# Shaping a nanobody against an HMA domain protein

The target is an HMA domain-containing protein from unclassified Elusimicrobiota, and the sequence here may be one domain of it.

Target sequence: MLGGMNLTALALFACLAAPVGAAPDVKDYAKLPPGRYSIEIQGMLSTICARAISAQWSTIPEVEKAAVDFDKGLAVVTIRIDKTLKVSVLRKALKQAERTANLGATYDLRDIHYLPYL

The binder is a 126-residue nanobody, starting from: QVQLVESGGGPVEAGGSLRLSCAASGRTSSIDFFAWFRQAPGKEREFLSVLLWSKGRTSIADSVKGRFTMSRDPAKITVYLQMNGLKPEDTAVYYCAAMRLEEYIRVRDEEFYDDWGQGTQVTVSS

Folding the sequences together gives this model.
């Protein structure tokens, strides 16, 4: 909560994190500033999927950590301080994870919510 | 053994909608995936969609993405295929299939599915 930037930043991210539509409606040009994000992932059919996504997202230089929960269909992604990550980069890595898992599943990312702490 | 019974097929005009059902009975506790396939006359069987029974999660073929959706009713042990914006090229026999998760599988390949329904005909007219 250090400073008033928290609430102002959340308002800006509410536009990014609250799209009504499915994964195609999450804009590829959207950028994620430093911080933690909860990301809904559709299409994981096995724990192999969760491992593949976590591995691919963790290779992204801007990503400090990517933990994927198969049972909840959610990921927590931490963007490094002083870095910004385009959503299109996350989507491209999802396509690589589809190939790595080799199950025949296809993945979409959806609701992205900024996590103010923890 | 698992029995799968499809229903909801029939004639429909182009642009219309149909909802197919597949009710499972027998030893259903072993089913991990349900899938829909179709086969038009003289063509190879085509994968349409798969559903992970335990979570209700799905994957759908690009050819029908945006028009077809798959869902389930856990209480009835039933899966559905909602088909919108139907076209004459959607005319086919539609099959429900089920499989259990094994060490190696590919959900889009018909050879991994252990149980099949008899199919339901969908005929889309102009």
């Amino acid at each position: 909560m250090l400073g008033g930037m928290n609430l102002t930043a959340l308002a800006l991210f509410a536009c990014l994190a609250a799209p009504v539509g499915a994964a195609p409606d999450v804009k590829d040009y959207a950028k994620l500033p430093p911080g933690r994000y909860s990301i809904e992932i559709q299409g994981m059919l096995s724990t192999i999927c969760a491992r593949a996504i976590s591995a691919q997202w963790s290779t992204i230089p801007e990503v400090e950590k990517a933990a994927v929960d198969f049972d909840k269909g959610l990921a927590v992604v931490t963007i490094r301080i002083d870095k910004t990550l385009k959503v299109s980069v996350l989507r491209k890595a999802l396509k690589q994870a589809e190939r790595t898992a080799n199950l025949g599943a296809t993945y979409d990312l959806r609701d992205i919510h900024y996590l103010p702490y923890l | 053994q698992v029995q799968l019974v499809e229903s909801g097929g029939g004639p429909v005009e182009a642009g219309g909608s149909l909802r197919l059902s597949c009710a499972a009975s027998g030893r259903t506790s072993s089913i991990d995936f349900f899938a829909w396939f179709r086969q038009a006359p003289g063509k190879e069987r085509e994968f349409l969609s798969v559903l992970l029974w335990s979570k209700g999660r799905t994957s759908i073929a690009d050819s029908v993405k945006g028009r077809f959706t798959m869902s389930r009713d856990p209480a009835k042990i039933t899966v559905y295929l909602q088909m919108n914006g139907l076209k004459p090229e959607d005319t086919a026999v539609y099959y429900c299939a089920a499989m259990r998760l094994e060490e190696y599988i590919r959900v889009r390949d018909e050879e991994f599915y252990d149980d099949w329904g008899q199919g339901t005909q969908v005929t889309v007219s102009s």

The target's site consists of two loops, Gly43 to Ser46 and Asn102 to Thr106, plus a helical stretch from Phe70 to Lys72 and the strand residue Gly73. The nanobody's binding loops are called CDR1, CDR2 and CDR3, and numbering runs sequentially along each chain, with no antibody scheme. All structures and outcomes here come from computation, not measurement.

## CDR1 and CDR3

What is the expected outcome of aspartate in place of Phe33 in CDR1? Prediction: binding is likely to be far weaker than in the starting design.

Phe33 rests against the target's Leu45, whereas the variant has no reliable bound pose. A short, charged side chain is probably a poor partner for that hydrophobic leucine.

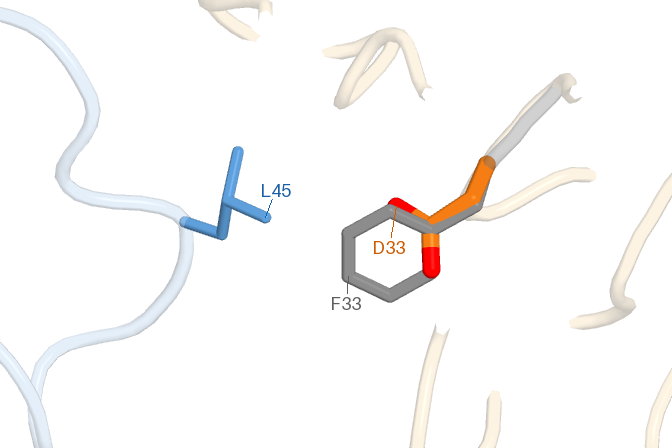
Aspartate in place of Phe33, overlaid on the earlier pose near target Leu45, with the old side chain gray, the new one orange and the target blue. The close-ups each come from a single predicted structure, whose polar contacts are dashed; the description keeps to bonds found in a majority of the models.

Does leucine in place of Arg108 in CDR3 gain or lose affinity? Prediction: it loses a great deal.

Arg108 lies against the target's Gly104 and hydrogen-bonds to its backbone. Leucine's side chain cannot make that bond, which may be why no convincing complex emerges.

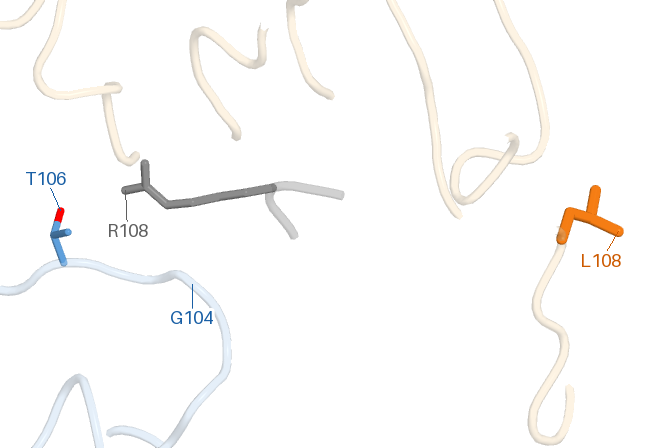
Leucine in place of Arg108, overlaid on the earlier pose near target Gly104 and Thr106.

Is arginine in place of Glu102 in CDR3 enhancing, neutral or detrimental? Prediction: enhancing.

Neither side chain touches the target consistently, so the contacts do not explain why this charge reversal helps. Arg102 is carried forward.

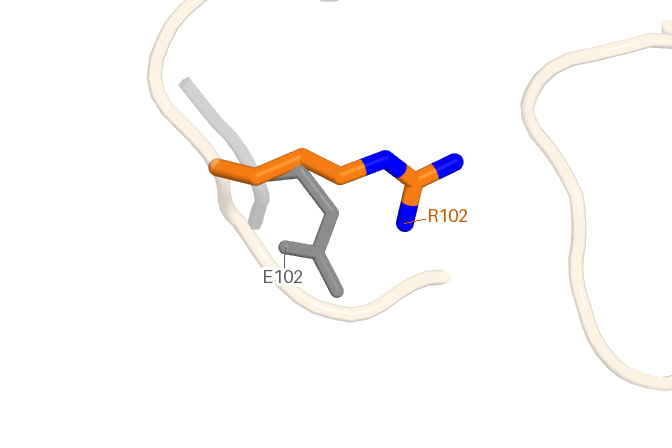
Arginine in place of Glu102, with no target residue close enough to draw.

## CDR2 and its CDR3 neighbors

How does a variant with asparagine in place of Ser59 in CDR2 and leucine in place of Val107 in CDR3 compare with the best design so far? Prediction: binding likely improves.

Ser59 hydrogen-bonds only to the target's Thr106. Asparagine's amide bridges the backbones of Gly43 and Thr106, linking both target loops, and also touches Leu45 and Ala105. Leu107 gives up valine's contact with target Gly104 but keeps those with Leu45 and Leu103, including a backbone-to-backbone bond to Leu103. Either edit could supply the gain, and both are kept.

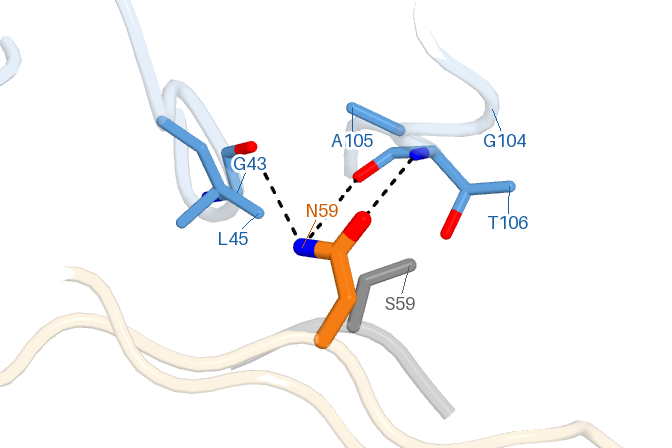
Asparagine in place of Ser59, near target Gly43, Leu45, Ala105 and Thr106.

Does affinity rise or fall with leucine in place of Arg57 in CDR2? Prediction: it falls sharply.

Arg57 hydrogen-bonds to the target backbone at Met44, Phe70 and Asp71. Leucine merely leans on Phe70, as the binder's Lys55 now does too. Hydrophobic contact apparently cannot replace those bonds, and Arg57 stays.

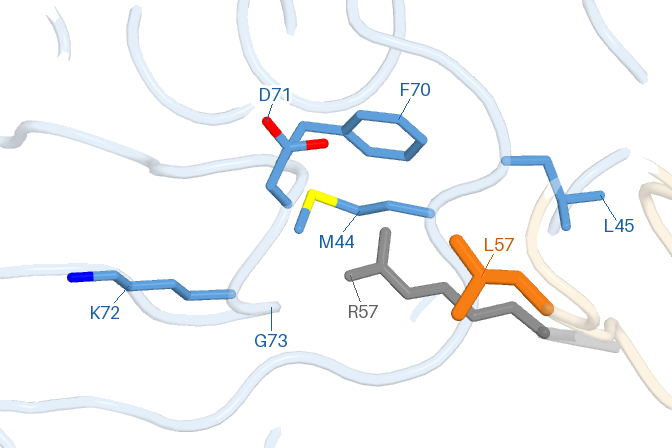
Leucine in place of Arg57, near target Met44, Phe70 and Asp71.

What is the effect of asparagine in place of Leu52 in CDR2, together with isoleucine in place of Leu107? Prediction: detrimental.

Asn52 trades packing against the target's Leu45 for a bond to its backbone. Ile107 keeps the Leu45 contact and the backbone bond to Leu103, but its other packing shifts from Leu103 to Gly104 and Ala105. The binder's Val50 and Lys55 gain contacts with Leu45 and Phe70, respectively. The lost hydrophobic contacts may outweigh these additions, though the two edits cannot be separated.

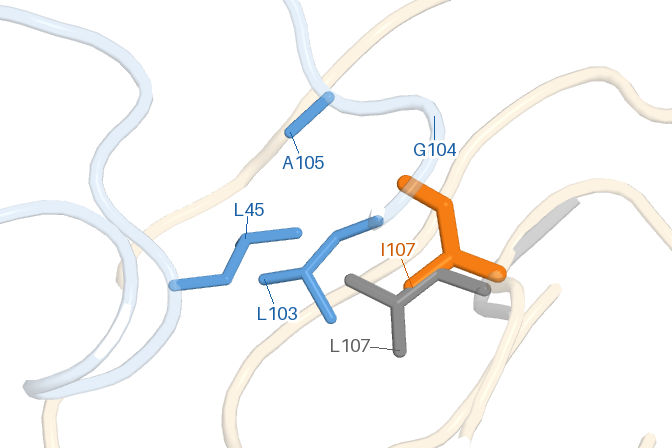
Isoleucine in place of Leu107, with the old binder overlaid on the new pose near target Leu45, Leu103, Gly104 and Ala105.

What should we expect from proline in place of Leu52 and histidine in place of Asn59? Prediction: binding is likely to be severely impaired.

No dependable pose is found. Proline could distort CDR2 where leucine meets the target's Leu45, and histidine's ring may not fit where asparagine bridges the target loops. Either could be responsible.

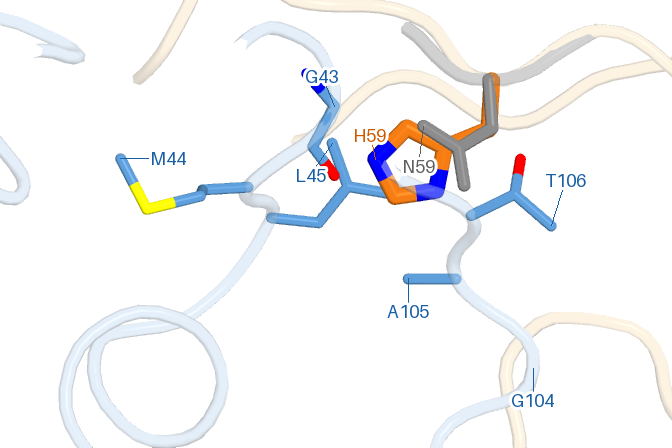
Histidine in place of Asn59, overlaid on the earlier pose near target Gly43, Leu45 and Thr106.

Is affinity gained or lost with tyrosine in place of Val50 and isoleucine in place of Leu52, both in CDR2? Prediction: much is lost.

Val50 only grazes the target's Leu45, while Leu52 sits against it. The variant cannot be placed with confidence. Tyrosine's bulk may crowd this spot, or isoleucine's branch near the backbone may spoil the fit.

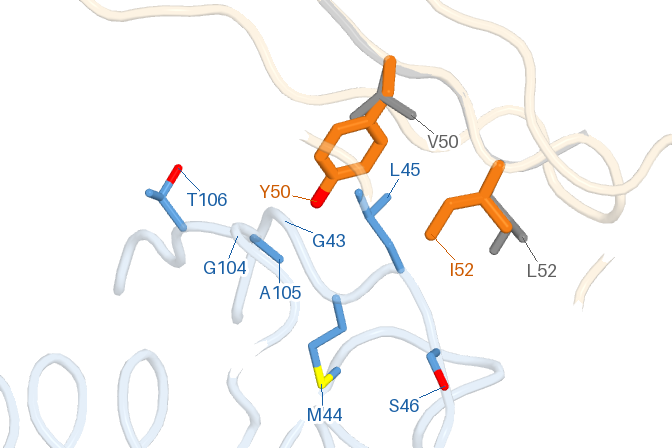
Tyrosine in place of Val50 and isoleucine in place of Leu52, overlaid on the earlier pose near target Gly43 to Ser46 and Gly104 to Thr106.

How should we classify proline in place of Leu52, paired with lysine in place of Arg106 in CDR3? Prediction: strongly detrimental.

Again there is no trustworthy pose. Arg106 only brushes the target's Asn102 and Leu103, and lysine preserves its charge. That makes disruption of Leu52's contact with target Leu45 a plausible cause, but proline is never tested alone.

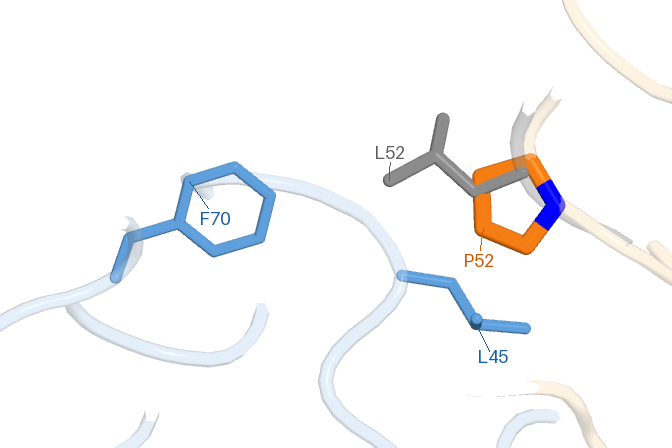
Proline in place of Leu52, overlaid on the earlier pose near target Leu45 and Phe70.

## CDR3 along the target loops

How is tryptophan in place of Leu107 expected to fare? Prediction: binding is likely weaker than in the best design so far.

Tryptophan keeps leucine's contacts and adds the target's Ser46, Cys49 and Ala105, while the binder's Arg106 gains a bond to the backbone of target Asn102. These contacts do not explain the loss, but they show that touching more of the target need not help.

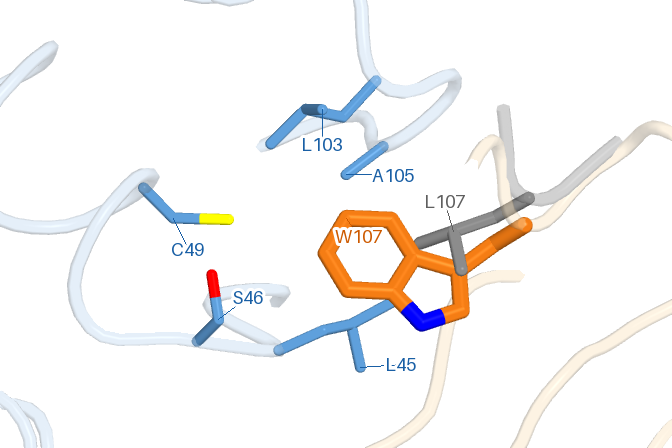
Tryptophan in place of Leu107, near target Leu45, Ser46, Cys49, Leu103 and Ala105.

Does the binder gain or lose affinity with lysine in place of Leu101 and histidine in place of Arg106? Prediction: it gains affinity.

His106 settles against the target's Leu103, which arginine only skims. Position 101 has no steady target contact before or after. The ring's packing may help, as may a more polar residue at 101, but neither effect is isolated. Both edits carry forward.

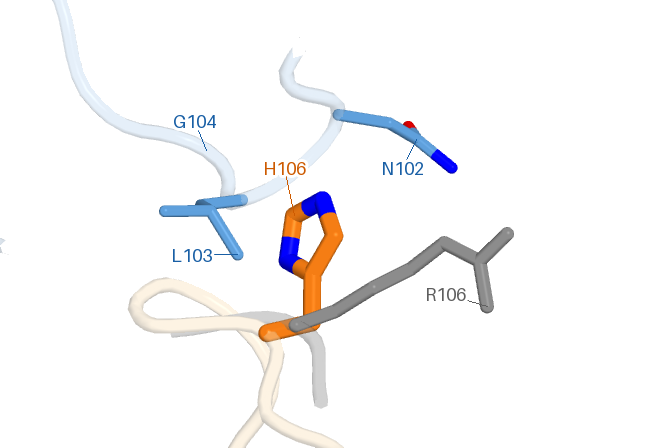
Histidine in place of Arg106, near target Asn102, Leu103 and Gly104.

## Around the target's Asp71 and Leu45

Is isoleucine in place of Val50, with histidine in place of Lys55 in CDR2, enhancing, neutral or detrimental? Prediction: roughly neutral.

Position 50 still hardly reaches the target's Leu45. His55 replaces lysine's salt bridge to target Asp71 with a hydrogen bond and adds contact with Phe70, while the binder's Ile105 loses touch with target Leu103. These changes may cancel out, and neither edit is kept.

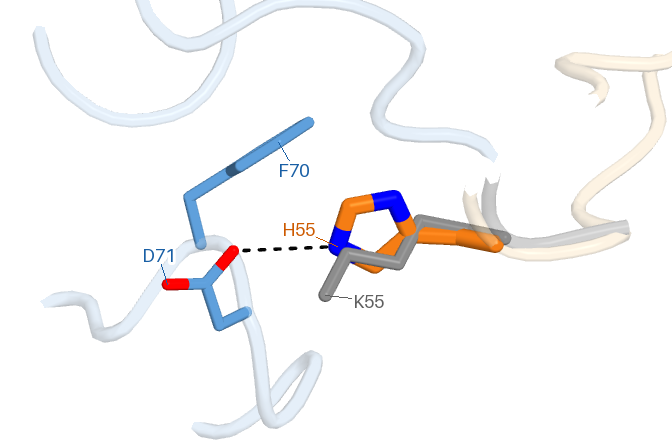
Histidine in place of Lys55, near target Phe70 and Asp71.

What is the outlook for tryptophan in place of Phe33 and tyrosine in place of Leu107? Prediction: binding is likely improved.

Trp33 exchanges packing on the target's Leu45 for a hydrogen bond to its backbone. Tyr107 retains leucine's contacts, reaches target Ala105 and hydrogen-bonds to Ser46. Both rings carry a polar group, which may suit this partly hydrophobic, partly polar patch, though neither earns the credit alone.

Elsewhere, the binder's Leu52 gains contact with target Phe70, and His106 bonds to the backbone of target Gly104. In exchange, Arg57 loses its bond to Met44, Asn59 loses a bond to Thr106 while still holding its backbone, and Ile105 leaves Leu103. Both edits join the best design so far.

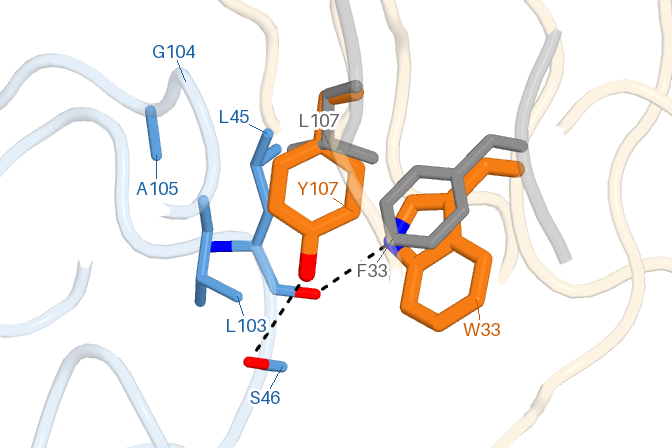
Tryptophan in place of Phe33 and tyrosine in place of Leu107, near target Leu45, Ser46, Leu103 and Ala105.

Does affinity go up or down with threonine in place of Tyr107 and serine in place of Arg108? Prediction: it drops steeply.

The variant yields no credible pose. These short side chains probably cannot reproduce tyrosine's reach across the target's Leu45, Ser46 and Leu103, or arginine's hold on Gly104.

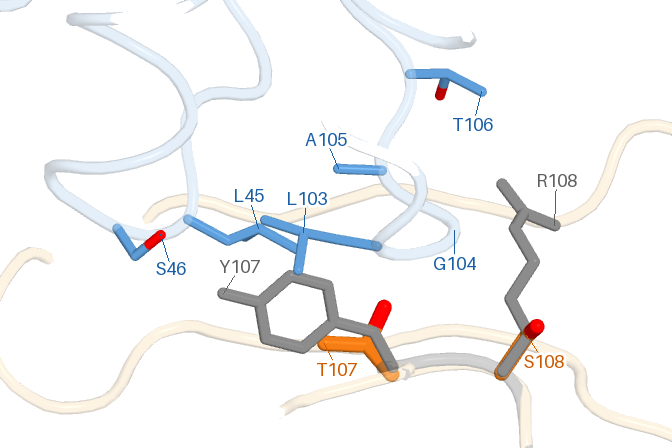
Threonine in place of Tyr107 and serine in place of Arg108, overlaid on the earlier pose near target Leu45, Ser46, Leu103 and Gly104.

What effect do lysine in place of Arg57 and histidine in place of Tyr107 have? Prediction: a strongly detrimental one.

The bound arrangement becomes uncertain. Lysine keeps the charge but lacks the branched group with which arginine can bond to the target backbone at both Phe70 and Asp71. Histidine, smaller and more polar than tyrosine, may cover target Leu45 and Leu103 less well. Either edit could account for the loss.

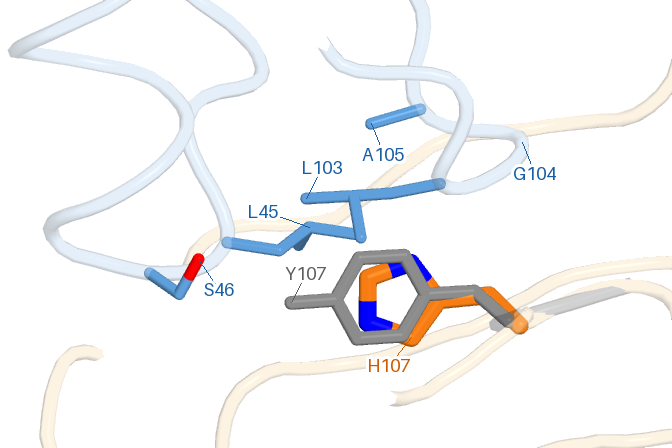
Histidine in place of Tyr107, overlaid on the earlier pose near target Leu45, Ser46 and Leu103.

## The whole interface

The best design overall carries Trp33, Asn59, Lys101, Arg102, His106 and Tyr107, and is predicted to bind far better than the start.

Final sequence: QVQLVESGGGPVEAGGSLRLSCAASGRTSSIDWFAWFRQAPGKEREFLSVLLWSKGRTNIADSVKGRFTMSRDPAKITVYLQMNGLKPEDTAVYYCAAMRKREYIHYRDEEFYDDWGQGTQVTVSS

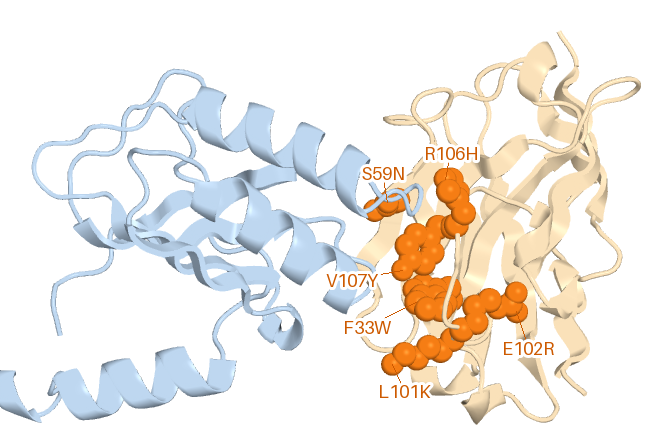
The final complex, with the target pale blue, the binder pale orange and side chains that differ from the start as orange spheres.

The predictions favor a binder that covers the target's Leu45 and Leu103 while hydrogen-bonding to the nearby backbone. For packing, they favor leucine at binder position 52 and leucine or tyrosine at 107, with the best result pairing Tyr107 with an aromatic hydrogen-bond donor, Trp33. For backbone bonds, they favor arginine at 57 and 108. Asn59 and His106, each introduced with another edit, add further backbone bonds, and Lys55 pairs with the target's Asp71.

The predictions argue against aspartate at 33, leucine at 57 or 108, and tryptophan at 107. Less certainly, because the edits come in pairs, they also discourage replacing Leu52, adding a bulky ring at 50, and shortening the side chains at 107 and 108.